Substitutions in an antibody Fv directed at CutA

The target was the divalent-cation tolerance protein CutA from an unclassified Candidatus Omnitrophota bacterium.

Target sequence: MRFVCVFTTAPQLTFARKLAGLLIEKKLAACVTLIPSVESHYFWKGKKEKSREVQLIIKTTQKQFKKIERFFKKNHPYEVPELIGLPVLSASKNYSSWILSVLSDD

Starting Fv, numbered sequentially along its heavy (H:) and light (L:) chains: VH: EVKLVESGGGLVQPGGSLRLSCATSGFNIIFYGFAWVRQPPGKALEWLAFIFGGAEIVTTDYSASVKGRFTISRDNSQSILYLQMNTLRAEDSATYYCAREVVRPNYYDYWGQGTLVTVSA VL: QVLMTQTPLSLPVSLGDQASISCRSSQSLQDENGFSDLEWYLQKPGQSPKLLIYKVSNRASGVPDRFSGSGSGTDFTLKISRVEAEDLGVYYCFQSTQPESTFGGGTKLEIK

Modelled complex:
Amino acid sequence: MRFVCVFTTAPQLTFARKLAGLLIEKKLAACVTLIPSVESHYFWKGKKEKSREVQLIIKTTQKQFKKIERFFKKNHPYEVPELIGLPVLSASKNYSSWILSVLSDD
Amino acid sequence: EVKLVESGGGLVQPGGSLRLSCATSGFNIIFYGFAWVRQPPGKALEWLAFIFGGAEIVTTDYSASVKGRFTISRDNSQSILYLQMNTLRAEDSATYYCAREVVRPNYYDYWGQGTLVTVSA
Amino acid sequence: QVLMTQTPLSLPVSLGDQASISCRSSQSLQDENGFSDLEWYLQKPGQSPKLLIYKVSNRASGVPDRFSGSGSGTDFTLKISRVEAEDLGVYYCFQSTQPESTFGGGTKLEIK
């Protein structure tokens, strides 16, 4: 079983909290960590842009990534949201067991 | 082509109600925020209400001048934004605009042409 | 509520002049990251507003480089390096750093 950290951003903390809550309720994530005040630098429509955002770090499994992608098509406010999965090289035994228990559909 | 078209303005008595519509086309409304902004004749712009979110998550906010009397909403299937205005007063007489917000970076990039509301006995 | 005060209320110019419009907020518009969500809009006679500047100094798409924005904290400025006839109208500053967003009272740019 492969664990992943999924990265996405949101424009406001109030929205990010609601998004995190739904990810947990729908068992798409075991844990969602919010970093409430980050600064993103990027190009958009040919212009250099800078924005304040909220970073979400979603702890889940690779199986759940496709479900999160489908969920974001309906619920993420950005047309092209950040959706990056980083493979977890190592997780402690107890933490791994906890993730699997929380995301179990059995 | 991005378009926003307000409608539903007109003459109404004090204490009455009116529902404004903002028909949108050329984009998917779930990826944008929207505001209602009014302008009394010869006066400054006044931000009134904001709606933002997707299918299952919706966030709204209101100015103190209209909170409890006005309700912003949207119908994603019809691509229409609404402003329900209750308990209207003479000072609510204005041209009402809807404006589209790009949520990142955040700014209002398209505005409708406005619809006139006159509250008069 | 954040009060936005614009000066002058009316700014008569000749074409080709430099114009400067001031916007002052009753509270700092600087967030924890040093950003200010301050915008400038132009409303030409009989038209709806149009975005000129966002986040203090970023020109919107299609806005000529003769427009520039600056400022921080509570004091912000819009400058037009060489006024053209299409620049005439009412300029509004707008803040959205606080939950209840507010416009300034407007500055009318008009021919002497």
């Amino acid at each position: 079983m492969r664990f992943v950290c999924v990265f996405t951003t949101a424009p406001q903390l109030t929205f990010a909290r609601k998004l995190a809550g739904l990810l947990i309720e729908k068992k798409l994530a075991a844990c969602v960590t919010l970093i409430p005040s980050v600064e993103s630098h990027y190009f958009w429509k040919g212009k250099k842009e800078k924005s304040r955002e909220v970073q979400l770090i979603i702890k889940t499994t690779q199986k759940q990534f496709k479900k999160i992608e489908r969920f974001f098509k309906k619920n993420h406010p950005y047309e092209v949201p950040e959706l990056i999965g980083l493979p977890v090289l190592s997780a402690s035994k107890n933490y791994s067991s906890w993730i699997l228990s929380v995301l179990s559909d059995d | 082509e991005v378009k926003l078209v307000e409608s539903g303005g007109g003459l109404v008595q004090p204490g009455g109600s009116l529902r404004l519509s903002c028909a949108t086309s050329g984009f998917n409304i779930i990826f944008y925020g929207f505001a209602w902004v009014r302008q009394p004749p010869g006066k400054a712009l006044e931000w009134l209400a904001f709606i933002f979110g997707g299918a299952e998550i919706v966030t709204t906010d209101y100015s103190a001048s209209v909170k409890g009397r006005f309700t912003i909403s949207r119908d994603n299937s019809q691509s229409i934004l609404y402003l329900q205005m209750n308990t209207l007063r003479a000072e609510d007489s204005a041209t009402y605009y809807c404006a589209r917000e790009v949520v990142r970076p955040n700014y209002y990039d398209y505005w409708g042409q406005g619809t006139l509301v006159t509250v008069s006995a | 509520q954040v009060l936005m005060t614009q000066t002058p209320l009316s700014l008569p110019v000749s074409l080709g002049d430099q114009a400067s419009i001031s916007c002052r907020s009753s509270q700092s518009l600087q967030d924890e990251n040093g950003f200010s969500d301050l915008e400038w809009y132009l409303q030409k006679p009989g038209q709806s507003p149009k975005l000129l500047i966002y986040k203090v100094s970023n020109r919107a798409s299609g806005v000529p480089d003769r427009f520039s924005g600056s400022g921080s904290g509570t004091d912000f400025t819009l400058k037009i390096s060489r006024v053209e006839a299409e620049d005439l109208g009412v300029y509004y500053c707008f803040q959205s750093t606080q939950p209840e967003s507010t416009f300034g009272g407007g500055t009318k740019l008009e021919i002497k």

Every structure and binding outcome here was computed, and nothing was measured.

The first round made H:Phe52Glu, replacing a CDR-H2 ring that rested on Pro11, Phe15 and Pro77 of the target (whose residues carry no prefix). The prediction suggested that this left binding about unchanged, and it was not kept. Glutamate still touched Phe15 and gained a hydrogen bond to Gln12, perhaps offsetting the lost proline contacts.

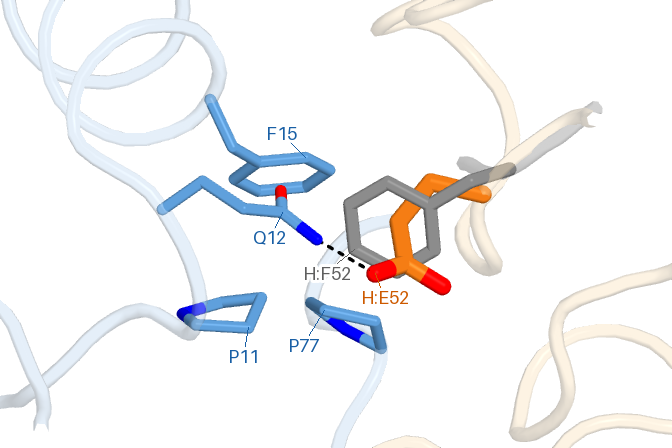
H:Phe52Glu near Pro11, Gln12, Phe15 and Pro77, with the old side chain gray, the new one orange and target residues blue. These views use one predicted model apiece and draw its polar contacts as dashes; a bond that most other predictions lack is treated as absent in the text.

Round two made H:Pro105Val in CDR-H3, where proline lay against Trp44 and Glu49. This seemed favorable to predicted binding and gave a new best design. Valine only grazed the target, but neighboring H:Arg104 gained a backbone hydrogen bond to Ser51. Removing proline's constraint may have let the loop settle better.

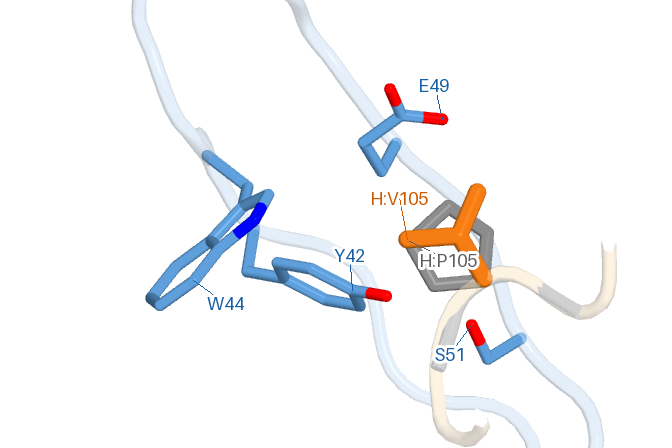
H:Pro105Val with Tyr42, Trp44, Glu49 and Ser51.

Round three combined H:Phe52Arg + H:Glu56Asp + L:Asn33Ser. The ring touched Pro11, Gln12 and Phe15, the glutamate paired with Lys26 and hydrogen-bonded to Asn75, and the asparagine met Ser37. The likely effect was much weaker predicted binding, and the set was discarded. No reliable pose emerged. Shorter side chains may have missed their partners, or arginine may have suited Phe15 poorly.

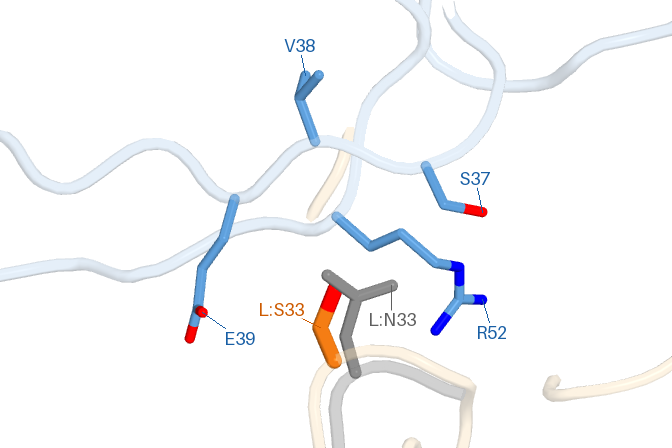
L:Asn33Ser laid onto the earlier design's pose, near Ser37, Val38, Glu39 and Arg52.

Round four tried H:Gly54Asn + H:Ile57Gly + L:Asp31Trp. The glycine skimmed Lys74 and Asn75, the isoleucine nestled among Phe15, Lys18, Leu19 and Leu22, and the aspartate formed a salt bridge with Arg52. Together these made for a far worse predicted binder, which was dropped. Its placement was uncertain. Losing both hydrophobic packing and a charge pair could explain this, though neither was isolated.

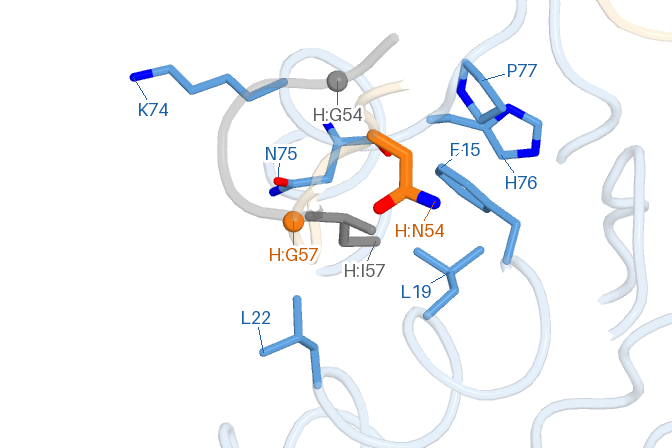
H:Ile57Gly + H:Gly54Asn laid onto the earlier design's pose, near Phe15, Leu19, Leu22, Lys74 and Asn75.

Round five made H:Arg104Thr. Arginine lay against Tyr42 and Tyr78 and formed a salt bridge with Glu53. The calculation suggested that threonine greatly weakened binding, so arginine stayed. No dependable complex was found, presumably because a short, neutral side chain could neither span the tyrosines nor complement the acid.

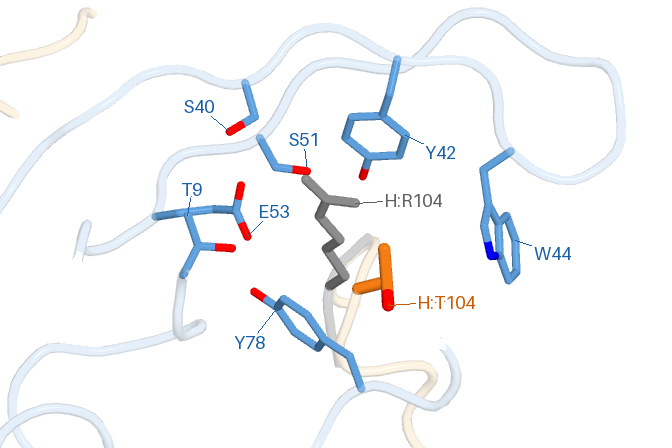
H:Arg104Thr with Tyr42, Ser51, Glu53 and Tyr78.

Round six made H:Gly54Gln, at the glycine bordering Lys74 and Asn75. It seemed inconsequential for predicted binding and was not adopted. Glutamine leaned on Lys74 and hydrogen-bonded to the His76 backbone, but H:Ala55 lost its backbone bond to Lys74. Gains and losses apparently balanced.

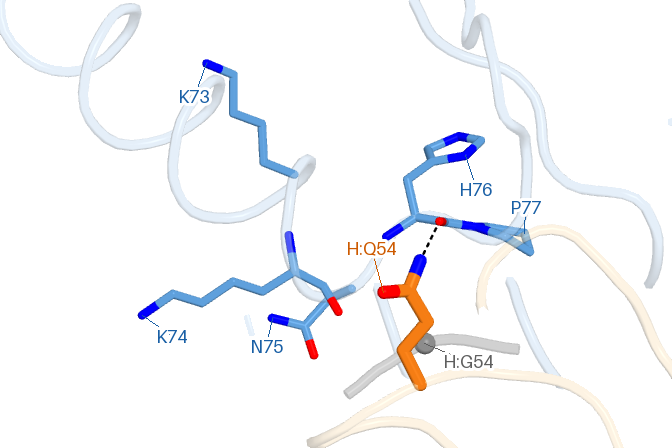
H:Gly54Gln with Lys74, Asn75 and His76.

Round seven tried H:Arg104Tyr, again replacing the partner of Tyr42, Glu53 and Tyr78. The likely effect was weaker modelled binding, and it was rejected. Tyrosine preserved the packing, added Trp44 and formed backbone hydrogen bonds to Tyr42 and Ser51. However, the Glu53 salt bridge disappeared, as did the one between H:Glu56 and Lys26. Bulk seemed to supply only part of what arginine offered.

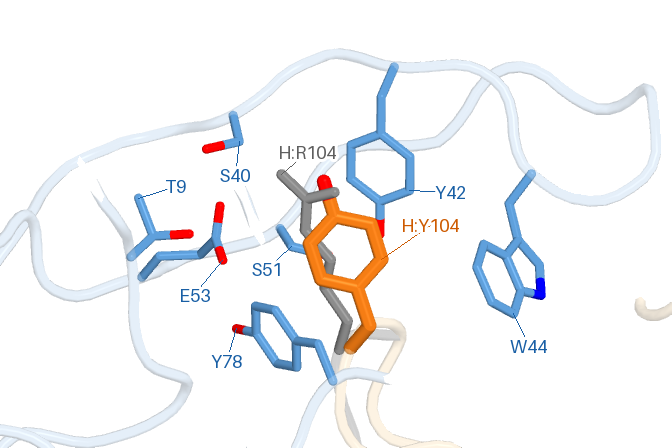
H:Arg104Tyr with Tyr42, Trp44, Ser51, Glu53 and Tyr78.

Round eight made H:Ile57Tyr, at the helical patch of Phe15, Lys18, Leu19 and Leu22. Against the target, this made for a much worse predicted binder, so isoleucine remained. The variant had no convincing pose. A long ring with a polar tip probably fitted badly where a compact, branched hydrocarbon had sat.

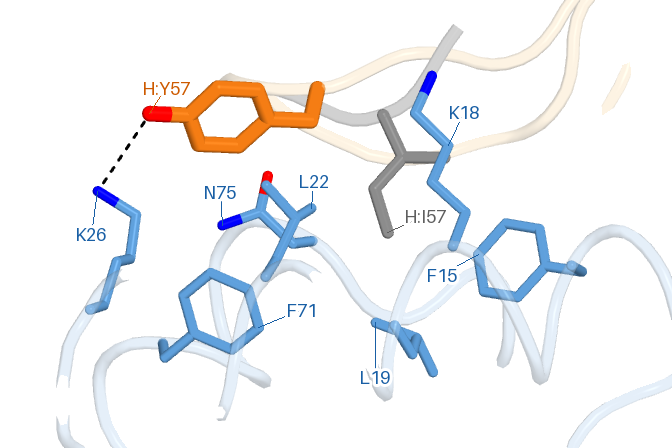
H:Ile57Tyr with Phe15, Lys18, Leu19 and Leu22.

Round nine paired H:Phe52Tyr + L:Tyr54Phe. The heavy-chain ring contacted Pro11, Gln12 and Phe15, while the light-chain framework tyrosine hydrogen-bonded to Lys47 and Glu49. The prediction indicated that the pair sharply weakened binding, and it was set aside. No trustworthy pose showed whether adding one hydroxyl or removing the other mattered more.

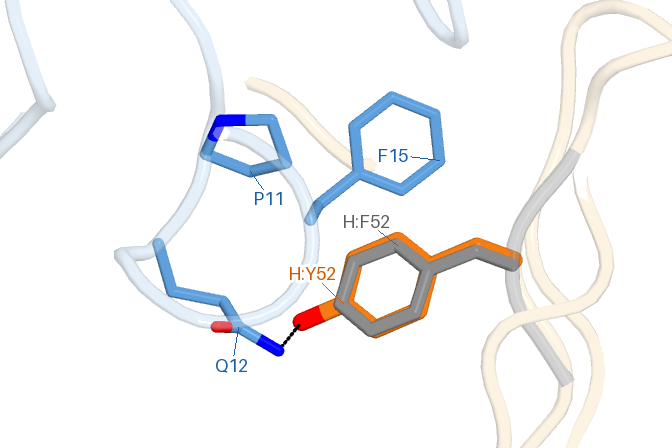
H:Phe52Tyr with Pro11, Gln12 and Phe15.

Round ten made H:Phe52Tyr alone, beside the same target residues. It appeared to matter little to predicted binding, and phenylalanine was retained. Tyrosine kept the packing and added a hydrogen bond to Gln12. This tolerance pointed to L:Tyr54Phe as the likelier problem in round nine, since phenylalanine lacks the hydroxyl to engage Lys47 and Glu49.

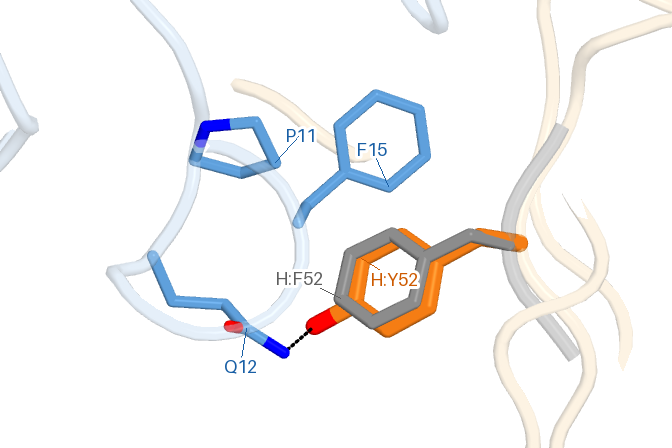
H:Phe52Tyr as a single substitution, with Pro11, Gln12 and Phe15.

Round eleven made H:Arg104Ser, at the arginine contacting Tyr42, Glu53 and Tyr78. The expected effect was far weaker binding, and it was not kept. As with threonine, the Fv could not be placed reliably. Across these variants, losing charge appeared costly, and losing size as well appeared much costlier.

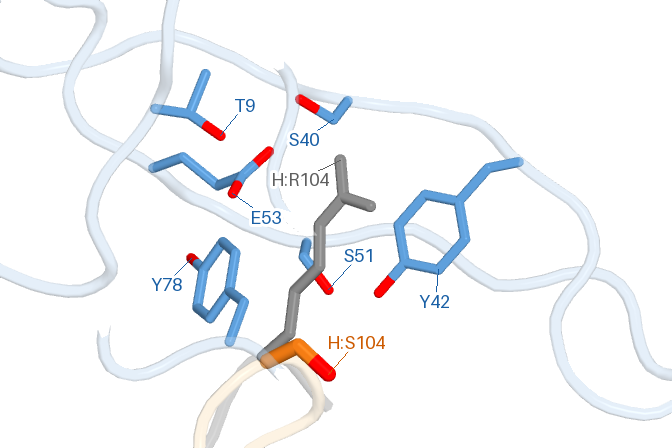
H:Arg104Ser with Tyr42, Ser51, Glu53 and Tyr78.

Round twelve made H:Phe31Lys in CDR-H1, where the ring lay on Tyr78 and Glu79. This made for a better predicted binder and became the best design so far. Lysine maintained those contacts and hydrogen-bonded to the backbones of Phe72, Lys73, His76 and Tyr78. Carbonyls left exposed where a helix ends welcome a positive group, which probably explained the gain.

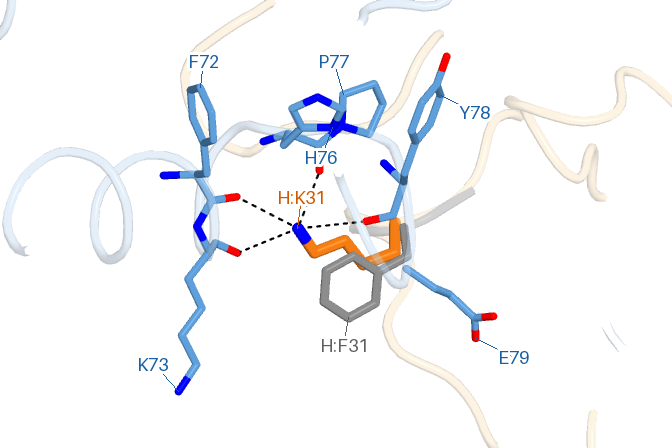
H:Phe31Lys with Phe72, Lys73, His76, Tyr78 and Glu79.

Round thirteen combined H:Tyr32Phe + H:Phe34Tyr. The tyrosine touched and hydrogen-bonded to Glu79, whereas the phenylalanine had no stable target contact. The model suggested that the pair strengthened binding, and both were carried forward. H:Phe32 still lay against Glu79 without the hydrogen bond, and H:Tyr34 stayed clear of the target. These contacts did not explain the improvement.

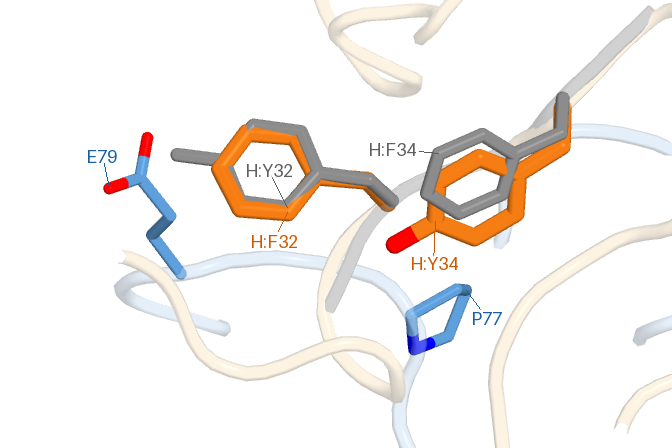
H:Tyr32Phe + H:Phe34Tyr with Pro77 and Glu79.

Round fourteen tried H:Lys31Phe + H:Gly53Ala + L:Tyr54Phe. The lysine bonded to the backbone around Phe72, the glycine brushed Phe15 and Pro77, and the tyrosine hydrogen-bonded to Glu49. The set seemed highly unfavorable to predicted binding and was abandoned. No credible pose remained. Undoing round twelve and again removing the light-chain hydroxyl were both plausible causes, as was crowding by alanine.

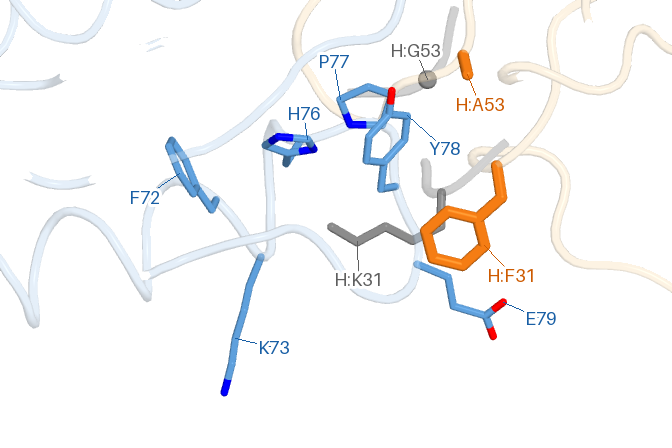
H:Lys31Phe + H:Gly53Ala with Phe72, Lys73, His76, Pro77 and Tyr78.

Round fifteen combined H:Ile30Leu + H:Ala55Val + H:Glu101His. Isoleucine and alanine both touched Lys74, alanine also through a backbone hydrogen bond, while glutamate made no lasting target contact. The likely effect was stronger predicted binding, and all three were adopted. H:Leu30 still met Lys74, H:Val55 kept the backbone bond and added one to Asn75, and H:His101 remained out of contact. H:Phe52 regained Pro77, although H:Glu56 lost a bond to Asn75. The loops may have seated better, but no single substitution could be credited.

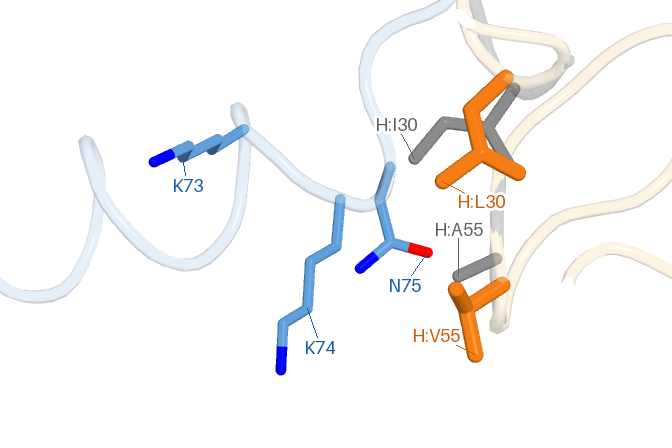
H:Ile30Leu + H:Ala55Val with Lys73, Lys74 and Asn75.

Round sixteen tried L:Asn33Glu + L:Ser61Tyr. Asparagine hydrogen-bonded to Ser37, and serine only just reached Lys47. These made for an essentially unchanged predicted binder and were not kept. The glutamate touched Arg52 but also approached the like-charged Glu39, so attraction and repulsion may have cancelled. The tyrosine found no consistent partner.

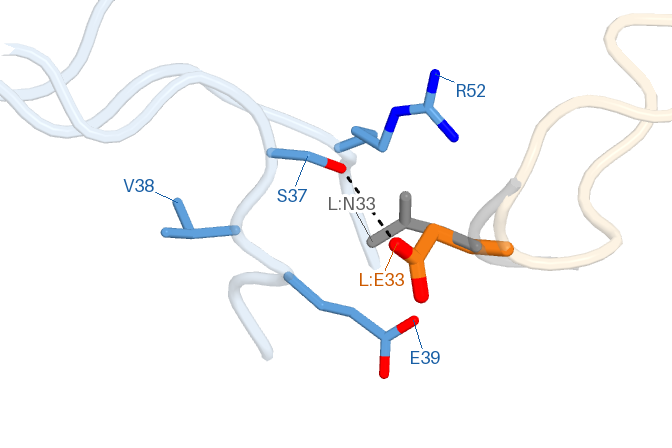
L:Asn33Glu with Ser37, Glu39 and Arg52.

The best design overall came from round fifteen and carried H:Ile30Leu + H:Phe31Lys + H:Tyr32Phe + H:Phe34Tyr + H:Ala55Val + H:Glu101His + H:Pro105Val. It was predicted to bind far better than the starting Fv, with a confidently modelled interface.

Final sequence: VH: EVKLVESGGGLVQPGGSLRLSCATSGFNILKFGYAWVRQPPGKALEWLAFIFGGVEIVTTDYSASVKGRFTISRDNSQSILYLQMNTLRAEDSATYYCARHVVRVNYYDYWGQGTLVTVSA VL: QVLMTQTPLSLPVSLGDQASISCRSSQSLQDENGFSDLEWYLQKPGQSPKLLIYKVSNRASGVPDRFSGSGSGTDFTLKISRVEAEDLGVYYCFQSTQPESTFGGGTKLEIK

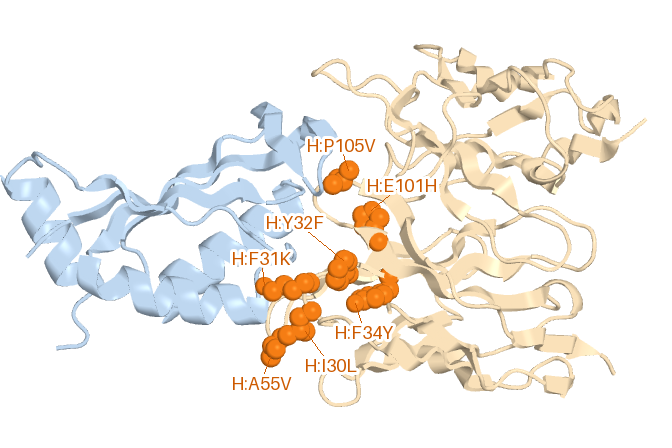
The final complex, with the target pale blue, the binder pale orange and side chains differing from the start as orange spheres.

The predictions favored a long, positive side chain at H:104 to lie along Tyr42 and Tyr78 and pair with Glu53, and lysine at H:31 for the backbone from Phe72 to His76. They favored compact, hydrophobic isoleucine at H:57 against Phe15, Leu19 and Leu22, valine over proline at H:105 and, less directly, tyrosine at L:54 for Glu49. Acids at H:56 and L:31 complemented Lys26 and Arg52, though neither was tested alone. H:52 and H:54 tolerated some polar replacements without gain. On these predictions, the changes to avoid were small or uncharged residues at H:104, tyrosine at H:57 and, probably, loss of the hydroxyl at L:54.